The starting design is a helical minibinder of 63 residues that lies against strands and neighbouring loops of its target, a carboxypeptidase regulatory-like domain-containing protein from Nitrospirota. All the complexes here are modelled, and the binding outcomes are predicted from them rather than measured.

Target sequence: MSLVLISSVHATPAQAVVSGSSIPPTFNEKELFAYRAKGRGGAAGQVFLRASSGKAVTQAGASIYLIPMASSTRSWFDKHVRENSCPSKSGASSPESPVPHGSPVECLREVMAHLLTDKKLIPYLRTTRANPTGHFWFTKVPAGRYYVVSLLEGSGGAHQDERAVGIAWLTIDLDVDEKATNLVVTDCKSVLC

Starting binder sequence: RRFDSEEEVKSLSDEEILSILKEFVAKNPEYSGMLDFSPKEIVRFLRNHLSFLFWIVKNFIQA

Co-folded model of the target and the binder:
């Protein structure tokens, strides 16, 4: 009698992924209002890229962005940071393209350009710069959820360092008055790093 | 007293760490935002990041 209904309940249907919608998320400033005011929290740590040798590579003066999680910034982060497809170091041009291929640096520069398409986002962003050991600070940070993102460019010291250019990132969730001081912001998201 | 490694800066007291940071910030005003943290938070941060503390000591305190 009801055993068929119970079996239907236990067979978890494939959930329709409607949140991966075909409609791009629009900027919705209401999601960001709490992020503009100064808070009492903080975020600090070290930013670096992991070279193929396993060595941590830092860049003095590297910009670090603290970006509130919102519908548009989540879409941007997933597409351009998490699923980034910038070429590694190959300079090979496409035979179909009349424009010379950009460098990995130029490709990464476009990542931030996509974020800043809606200039109304700018008052809600925080930025700082890394010191020579890769250390950084954000102070007076309101509670909320953030992407921490840095685009690192190798200097010229190790001229053919293929890991000198990349994206370091982390996601964080700050409670009221929380100071997260041991952040590790890196390009390696594998347990093997 | 001289410090030649990250390991050796572990011997610094909380008061010494705070004095070192204040001297460092005075010489490097772009770091003034670190003073928005409480003394307890500063000590915790620098003890968890000995490479930074050692870099401060070596380049700005005992140079």
């Amino acid at each position: 009698m009801s055993l068929v209904l119970i079996s239907s309940v236990h067979a978890t249907p494939a959930q329709a992924v409607v949140s991966g919608s075909s409609i791009p998320p629009t900027f919705n400033e209401k999601e960001l209002f709490a992020y503009r005011a100064k808070g009492r929290g903080g975020a600090a740590g070290q930013v670096f890229l992991r070279a193929s040798s396993g060595k941590a590579v830092t860049q003095a003066g590297a910009s670090i962005y603290l970006i509130p999680m919102a519908s548009s910034t989540r879409s941007w982060f997933d597409k351009h940071v998490r699923e980034n497809s910038c070429p590694s170091k190959s300079g090979a041009s496409s035979p179909e393209s009349p424009v010379p291929h950009g460098s990995p640096v130029e490709c990464l520069r476009e990542v931030m350009a996509h974020l800043l398409t809606d200039k109304k986002l700018i008052p809600y962003l925080r930025t700082t710069r890394a010191n020579p050991t890769g250390h950084f600070w954000f102070t007076k940070v309101p509670a909320g959820r953030y992407y921490v993102v840095s685009l690192l460019e190798g200097s010229g010291g190790a001229h053919q360092d293929e890991r000198a250019v990349g994206i370091a990132w982390l996601t964080i969730d700050l409670d009221v008055d929380e100071k997260a001081t041991n952040l590790v912001v890196t390009d390696c998201k594998s347990v093997l790093c | 007293r001289r410090f030649d490694s990250e390991e050796e800066v572990k011997s610094l007291s909380d008061e010494e760490i705070l004095s070192i940071l204040k001297e460092f910030v005075a010489k490097n005003p772009e770091y003034s935002g670190m003073l928005d943290f409480s003394p307890k938070e500063i000590v915790r941060f620098l003890r968890n990041h000995l490479s930074f503390l050692f870099w401060i000591v070596k380049n700005f305190i005992q140079a």

The binder's Tyr31, Met34, Phe45 and Phe52 gather around the target's Trp137. On one flank, binder Asp36 and Glu41 pair with target Lys140 and Lys179, with binder Phe37 packed nearby. Binder Asn48 and His49 hydrogen-bond to target Asn182 and His135 respectively, and binder Trp55 rests on a target loop. Each trial alters the template, meaning the best design so far, beginning with this one.

In trial 1, changing aspartate 36 to lysine is predicted to hinder binding severely. The aspartate, on the binder's third helix, hydrogen-bonds to target Thr139 and forms a salt bridge with Lys140. The variant cannot be placed reliably on the target, plausibly because an attractive pair of charges has become a repulsive one.

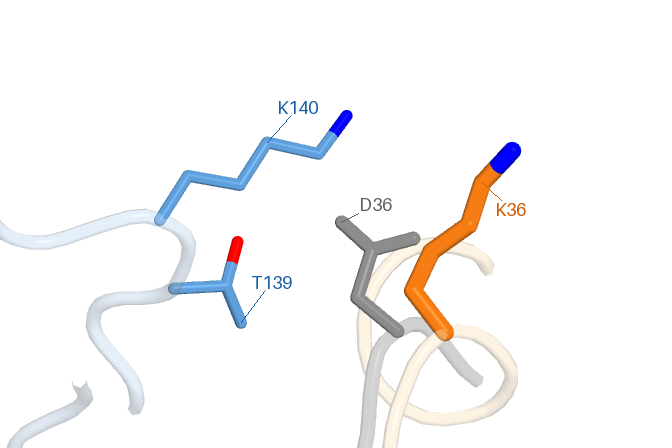
Aspartate 36 to lysine, overlaid on the template's pose, with the old side chain gray, the new one orange, and target Thr139 and Lys140 blue. Here and below, any dashes link polar atoms that lie close in one sampled model; the discussion ignores those that don't recur across predictions.

Trial 2 takes phenylalanine 45 to asparagine and serine 51 to methionine; the binder is now expected to bind far less readily. Phe45, on the fourth helix, lies against target Ala44, Trp137 and Thr181, whereas Ser51 only grazes Thr133 and His135. No dependable pose emerges. Losing the ring is the likelier cause, though the two changes are not separated.

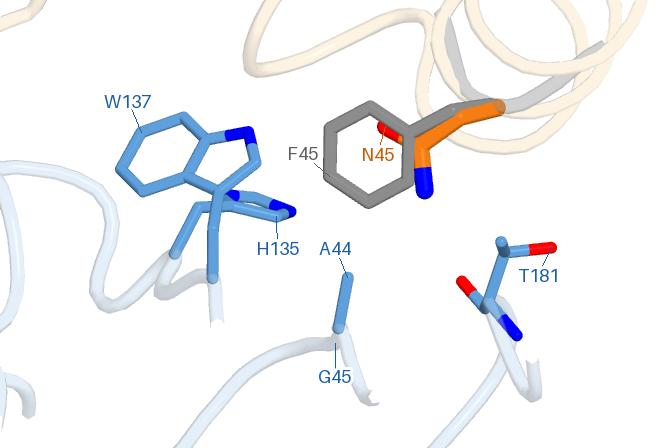
Phenylalanine 45 to asparagine, overlaid on the template's pose near target Ala44, Trp137 and Thr181.

The changes in trial 3 are aspartate 36 to leucine and asparagine 48 to histidine, and the predicted effect is a looser hold. Leucine cannot reproduce the aspartate's polar bonds to target Thr139 and Lys140, and histidine may fit less well against target Asn182. With the variant's placement uncertain, either could be responsible.

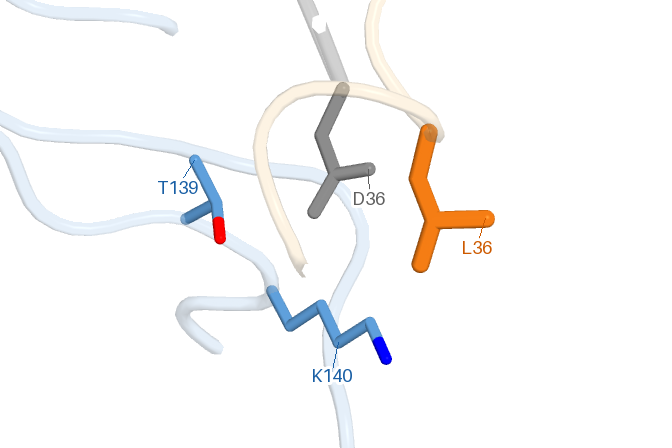
Aspartate 36 to leucine, beside target Thr139 and Lys140.

Trial 4 evaluates tyrosine 31 to valine, glutamate 41 to histidine and phenylalanine 45 to proline. This binder is computed to bind far more weakly than the template. The changes remove Tyr31's ring from target Asn131 and Trp137, the charge facing target Lys179, and the central Phe45 ring. Proline may also disrupt the fourth helix, but there is no trustworthy complex to inspect.

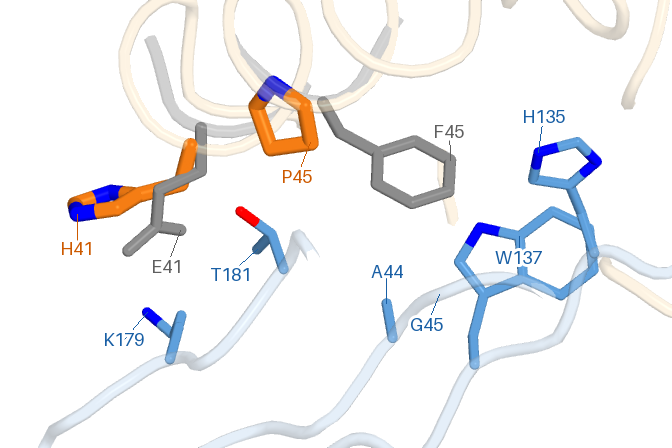
Phenylalanine 45 to proline and glutamate 41 to histidine, superposed on the template near target Ala44, Trp137 and Lys179.

With phenylalanine 45 to glutamate and phenylalanine 52 to glutamine in trial 5, predicted binding is sharply down. Both rings touch target Trp137, and Phe52, on the fifth helix, also meets Asn131 and His135. The variant finds no clear seat, perhaps because polar side chains are costly to bury against the tryptophan.

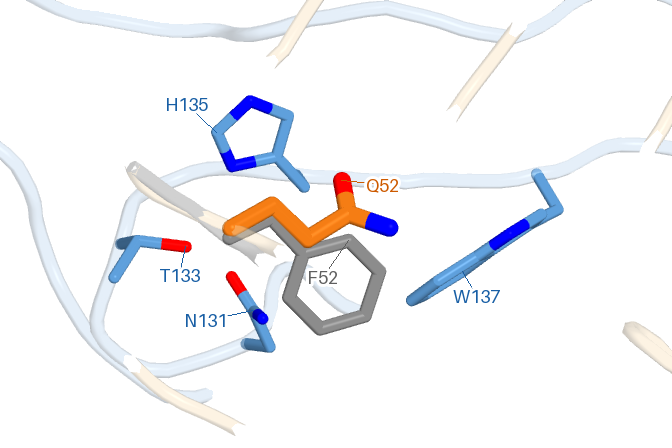
Phenylalanine 52 to glutamine, superposed on the template near target Asn131, His135 and Trp137.

Trial 6 combines phenylalanine 37 to glutamate, glutamate 41 to tyrosine and phenylalanine 52 to tryptophan, and the variant's modelled affinity is lower than the template's. It gives up the loop ring that lies against target Thr139 and Lys179, removes the acid paired with that lysine, and adds bulk at position 52. Its pose is too doubtful to show which matters most.

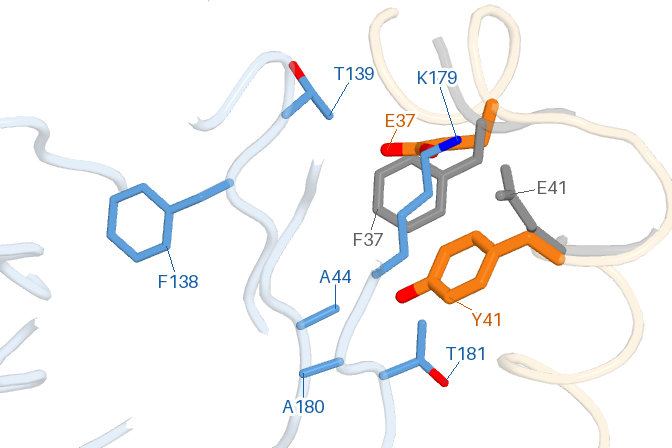
Phenylalanine 37 to glutamate and glutamate 41 to tyrosine, placed in the template's pose beside target Thr139 and Lys179.

In trial 7, changing phenylalanine 52 to leucine is predicted to help binding. Where the ring reaches target Asn131, His135 and Trp137, leucine keeps only His135, so the contacts do not explain the gain. A smaller hydrophobic side chain may simply let its neighbours settle better. The Leu52 design becomes the template.

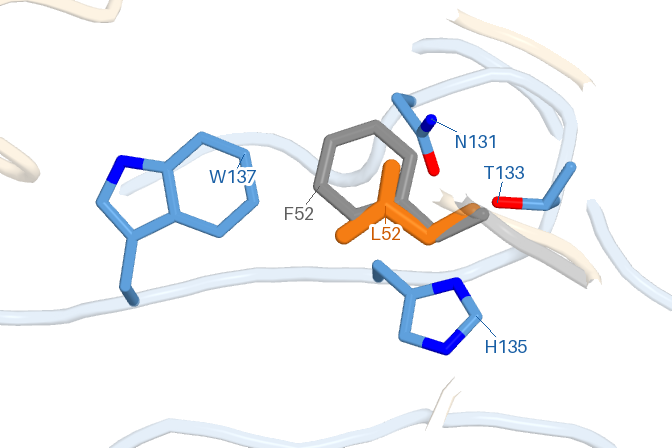
Phenylalanine 52 to leucine, with target Asn131, His135 and Trp137.

Trial 8 takes aspartate 36 to leucine and glutamate 41 to phenylalanine; the binder is now expected to bind much less readily. Neither replacement can form a salt bridge with target Lys140 or Lys179, and no convincing complex results. Hydrophobic bulk appears to be a poor substitute for charge on this flank.

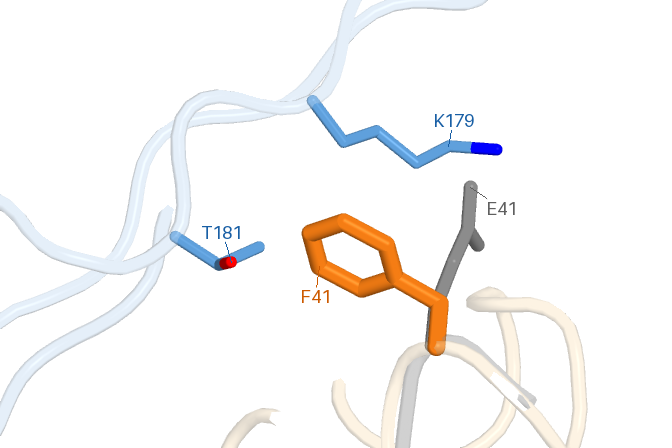
Glutamate 41 to phenylalanine, placed in the template's pose beside target Lys179 and Thr181.

The change in trial 9 is histidine 49 to tyrosine, and the computed hold is far looser. In the template, this loop histidine hydrogen-bonds to target His135, Asn182 and the backbone of Thr181. Tyrosine is longer and puts its polar group elsewhere, so it may not fit the site, although the variant's unresolved placement leaves that an inference.

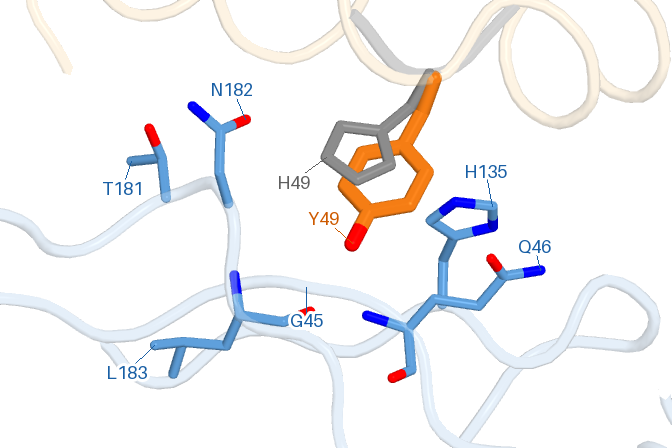
Histidine 49 to tyrosine, overlaid on the template's pose near target His135, Thr181 and Asn182.

Trial 10 evaluates tyrosine 31 to glutamine and leucine 52 to lysine. This binder is predicted to bind much more weakly than the template. Tyr31 covers target Asn131 and Trp137, and Leu52 leans on His135. Flexible polar replacements probably serve those surfaces poorly, but the variant has no reliable pose and neither change is tested alone.

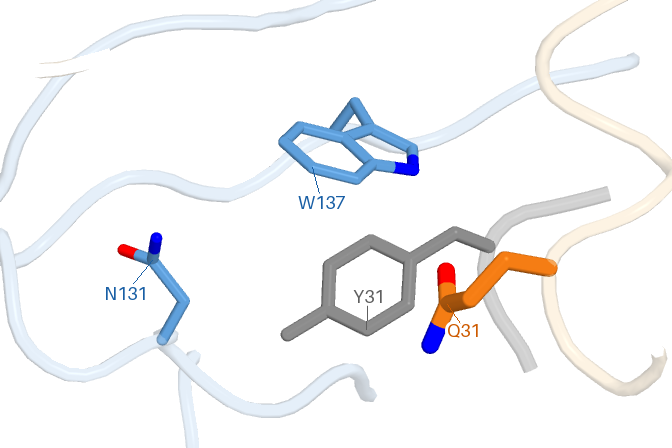
Tyrosine 31 to glutamine, superposed on the template beside target Asn131 and Trp137.

With glycine 33 to serine and histidine 49 to phenylalanine in trial 11, predicted binding is up by a large margin. Gly33 scarcely reaches target Thr139, whereas serine hydrogen-bonds to Trp137. Phe49 trades the histidine's hydrogen bonds for packing across target Gly45, Gln46, His135 and Asn182. Nearby, binder Phe37 picks up contact with target Trp137, and binder Phe45 with Gly45 and Trp137.

The gain cannot be assigned to either change alone. Still, the contrast with tyrosine suggests that the site around position 49 accepts a benzene ring but not an added hydroxyl. Ser33 and Phe49 both join the template.

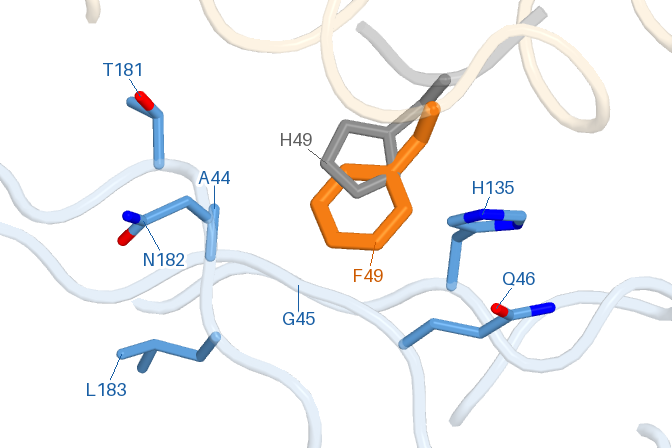
Histidine 49 to phenylalanine, among target Gly45, Gln46, His135 and Asn182.

Trial 12 combines aspartate 4 to arginine, asparagine 48 to aspartate and phenylalanine 49 to asparagine, and the modelled affinity is far lower than the template's. Position 4 makes no lasting contact in either form. Asp48 loses the asparagine's hydrogen bond to the backbone of target Thr181. Asn49 touches and hydrogen-bonds to target His135 but gives up the rest of the ring's footprint.

The losses spread: binder Asp36 lets go of target Lys140, Phe37 of Thr181, and Phe45 of Trp137. This suggests that positions 48 and 49, singly or together, help seat the whole binder.

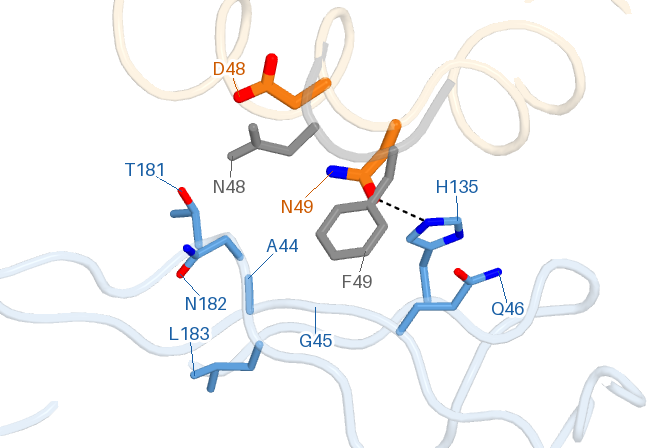
Phenylalanine 49 to asparagine and asparagine 48 to aspartate, with target His135, Thr181 and Asn182.

In trial 13, changing arginine 44 to glutamine is predicted to be roughly neutral for binding. From the fourth helix, the arginine hydrogen-bonds to target Thr181 and the backbone of Lys179, while glutamine only brushes Thr181. Those bonds seem to bring little net benefit, perhaps because ordering a long side chain has its own cost. The template keeps Arg44.

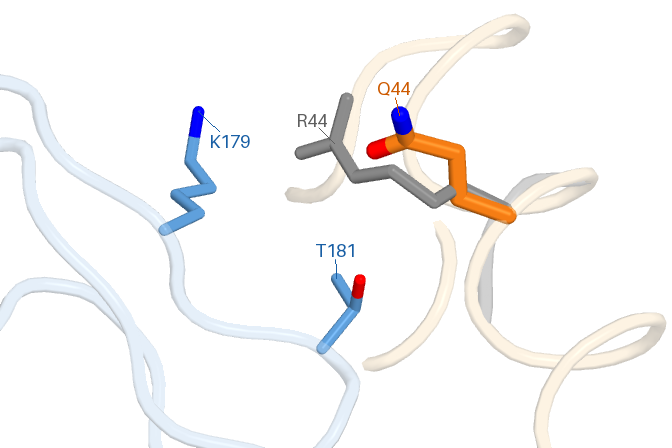
Arginine 44 to glutamine, beside target Lys179 and Thr181.

Trial 14 takes serine 33 to methionine, methionine 34 to phenylalanine and phenylalanine 49 to asparagine; the binder is now expected to bind far less readily. It loses the hydroxyl that bonds to target Trp137 and puts a rigid ring where Met34 meets that same residue. It also lacks Phe49's broad packing. No clear pose is available, but Asn49 is a reasonable suspect because it also appears in trial 12.

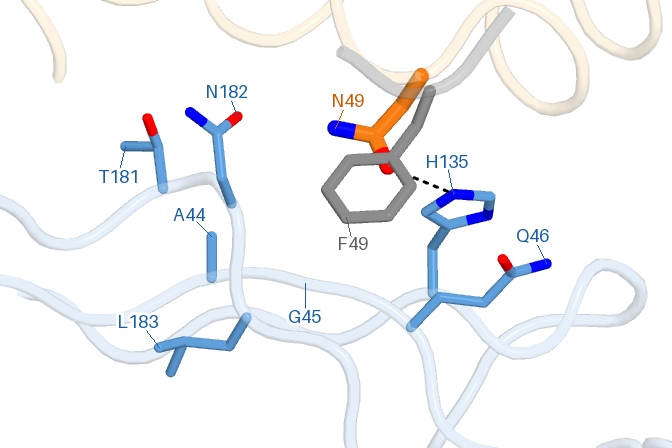
Phenylalanine 49 to asparagine, among target Gly45, Gln46, His135 and Asn182.

The changes in trial 15 are methionine 34 to leucine, arginine 44 to glutamine and tryptophan 55 to tyrosine, and the predicted hold is tighter. Leu34 keeps the contact with target Trp137, Tyr55 keeps those with Pro132 and Thr133, and Gln44 again only skims Thr181. Elsewhere, binder Tyr31 gains a hydrogen bond to target Asn131, and binder Asn48 settles against Asn182. Since Gln44 alone is about neutral, the benefit probably involves a better fit at position 34, 55 or both. All three changes are kept.

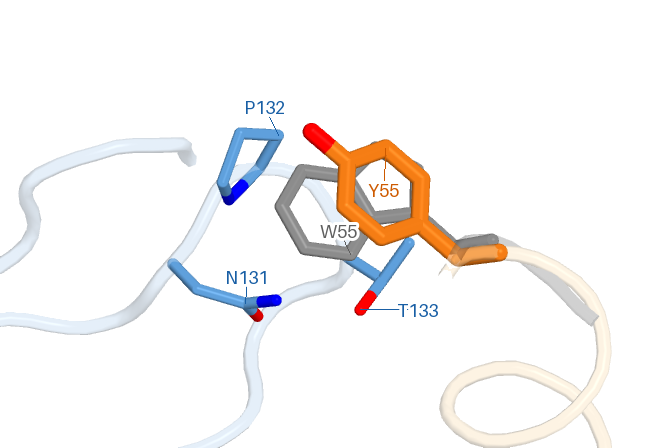
Tryptophan 55 to tyrosine, beside target Asn131, Pro132 and Thr133.

This is the best design of the run. It carries Ser33, Leu34, Gln44, Phe49, Leu52 and Tyr55, has a confidently modelled interface, and is predicted to bind far better than the starting design.

Final binder sequence: RRFDSEEEVKSLSDEEILSILKEFVAKNPEYSSLLDFSPKEIVQFLRNFLSLLFYIVKNFIQA

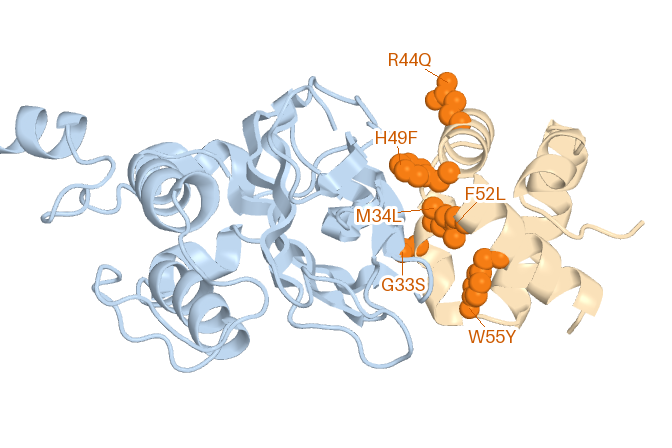
The whole final complex, with the target pale blue, the binder pale orange, and side chains that differ from the start as orange spheres.

For this target, the predictions favor a hydrophobic cluster around its Trp137, built from binder Tyr31, Leu34, Phe37 and Phe45, with a small hydrogen-bonding serine at 33. Against target His135 they favor phenylalanine at binder position 49 and leucine over phenylalanine at 52, while an aromatic ring at 55 covers the target's Pro132 and Thr133. Around this core, they favor acids at binder positions 36 and 41 for target Lys140 and Lys179, and asparagine at 48 for Thr181 and Asn182. Position 44 accepts either arginine or glutamine.

The clearest things to avoid are lysine at 36 and tyrosine at 49, each predicted to be very costly alone. Combined changes also argue, less directly, against removing the acids, putting asparagine at 49 or proline at 45, and replacing the packing residues at 31, 37, 45 and 52 with strongly polar or charged side chains.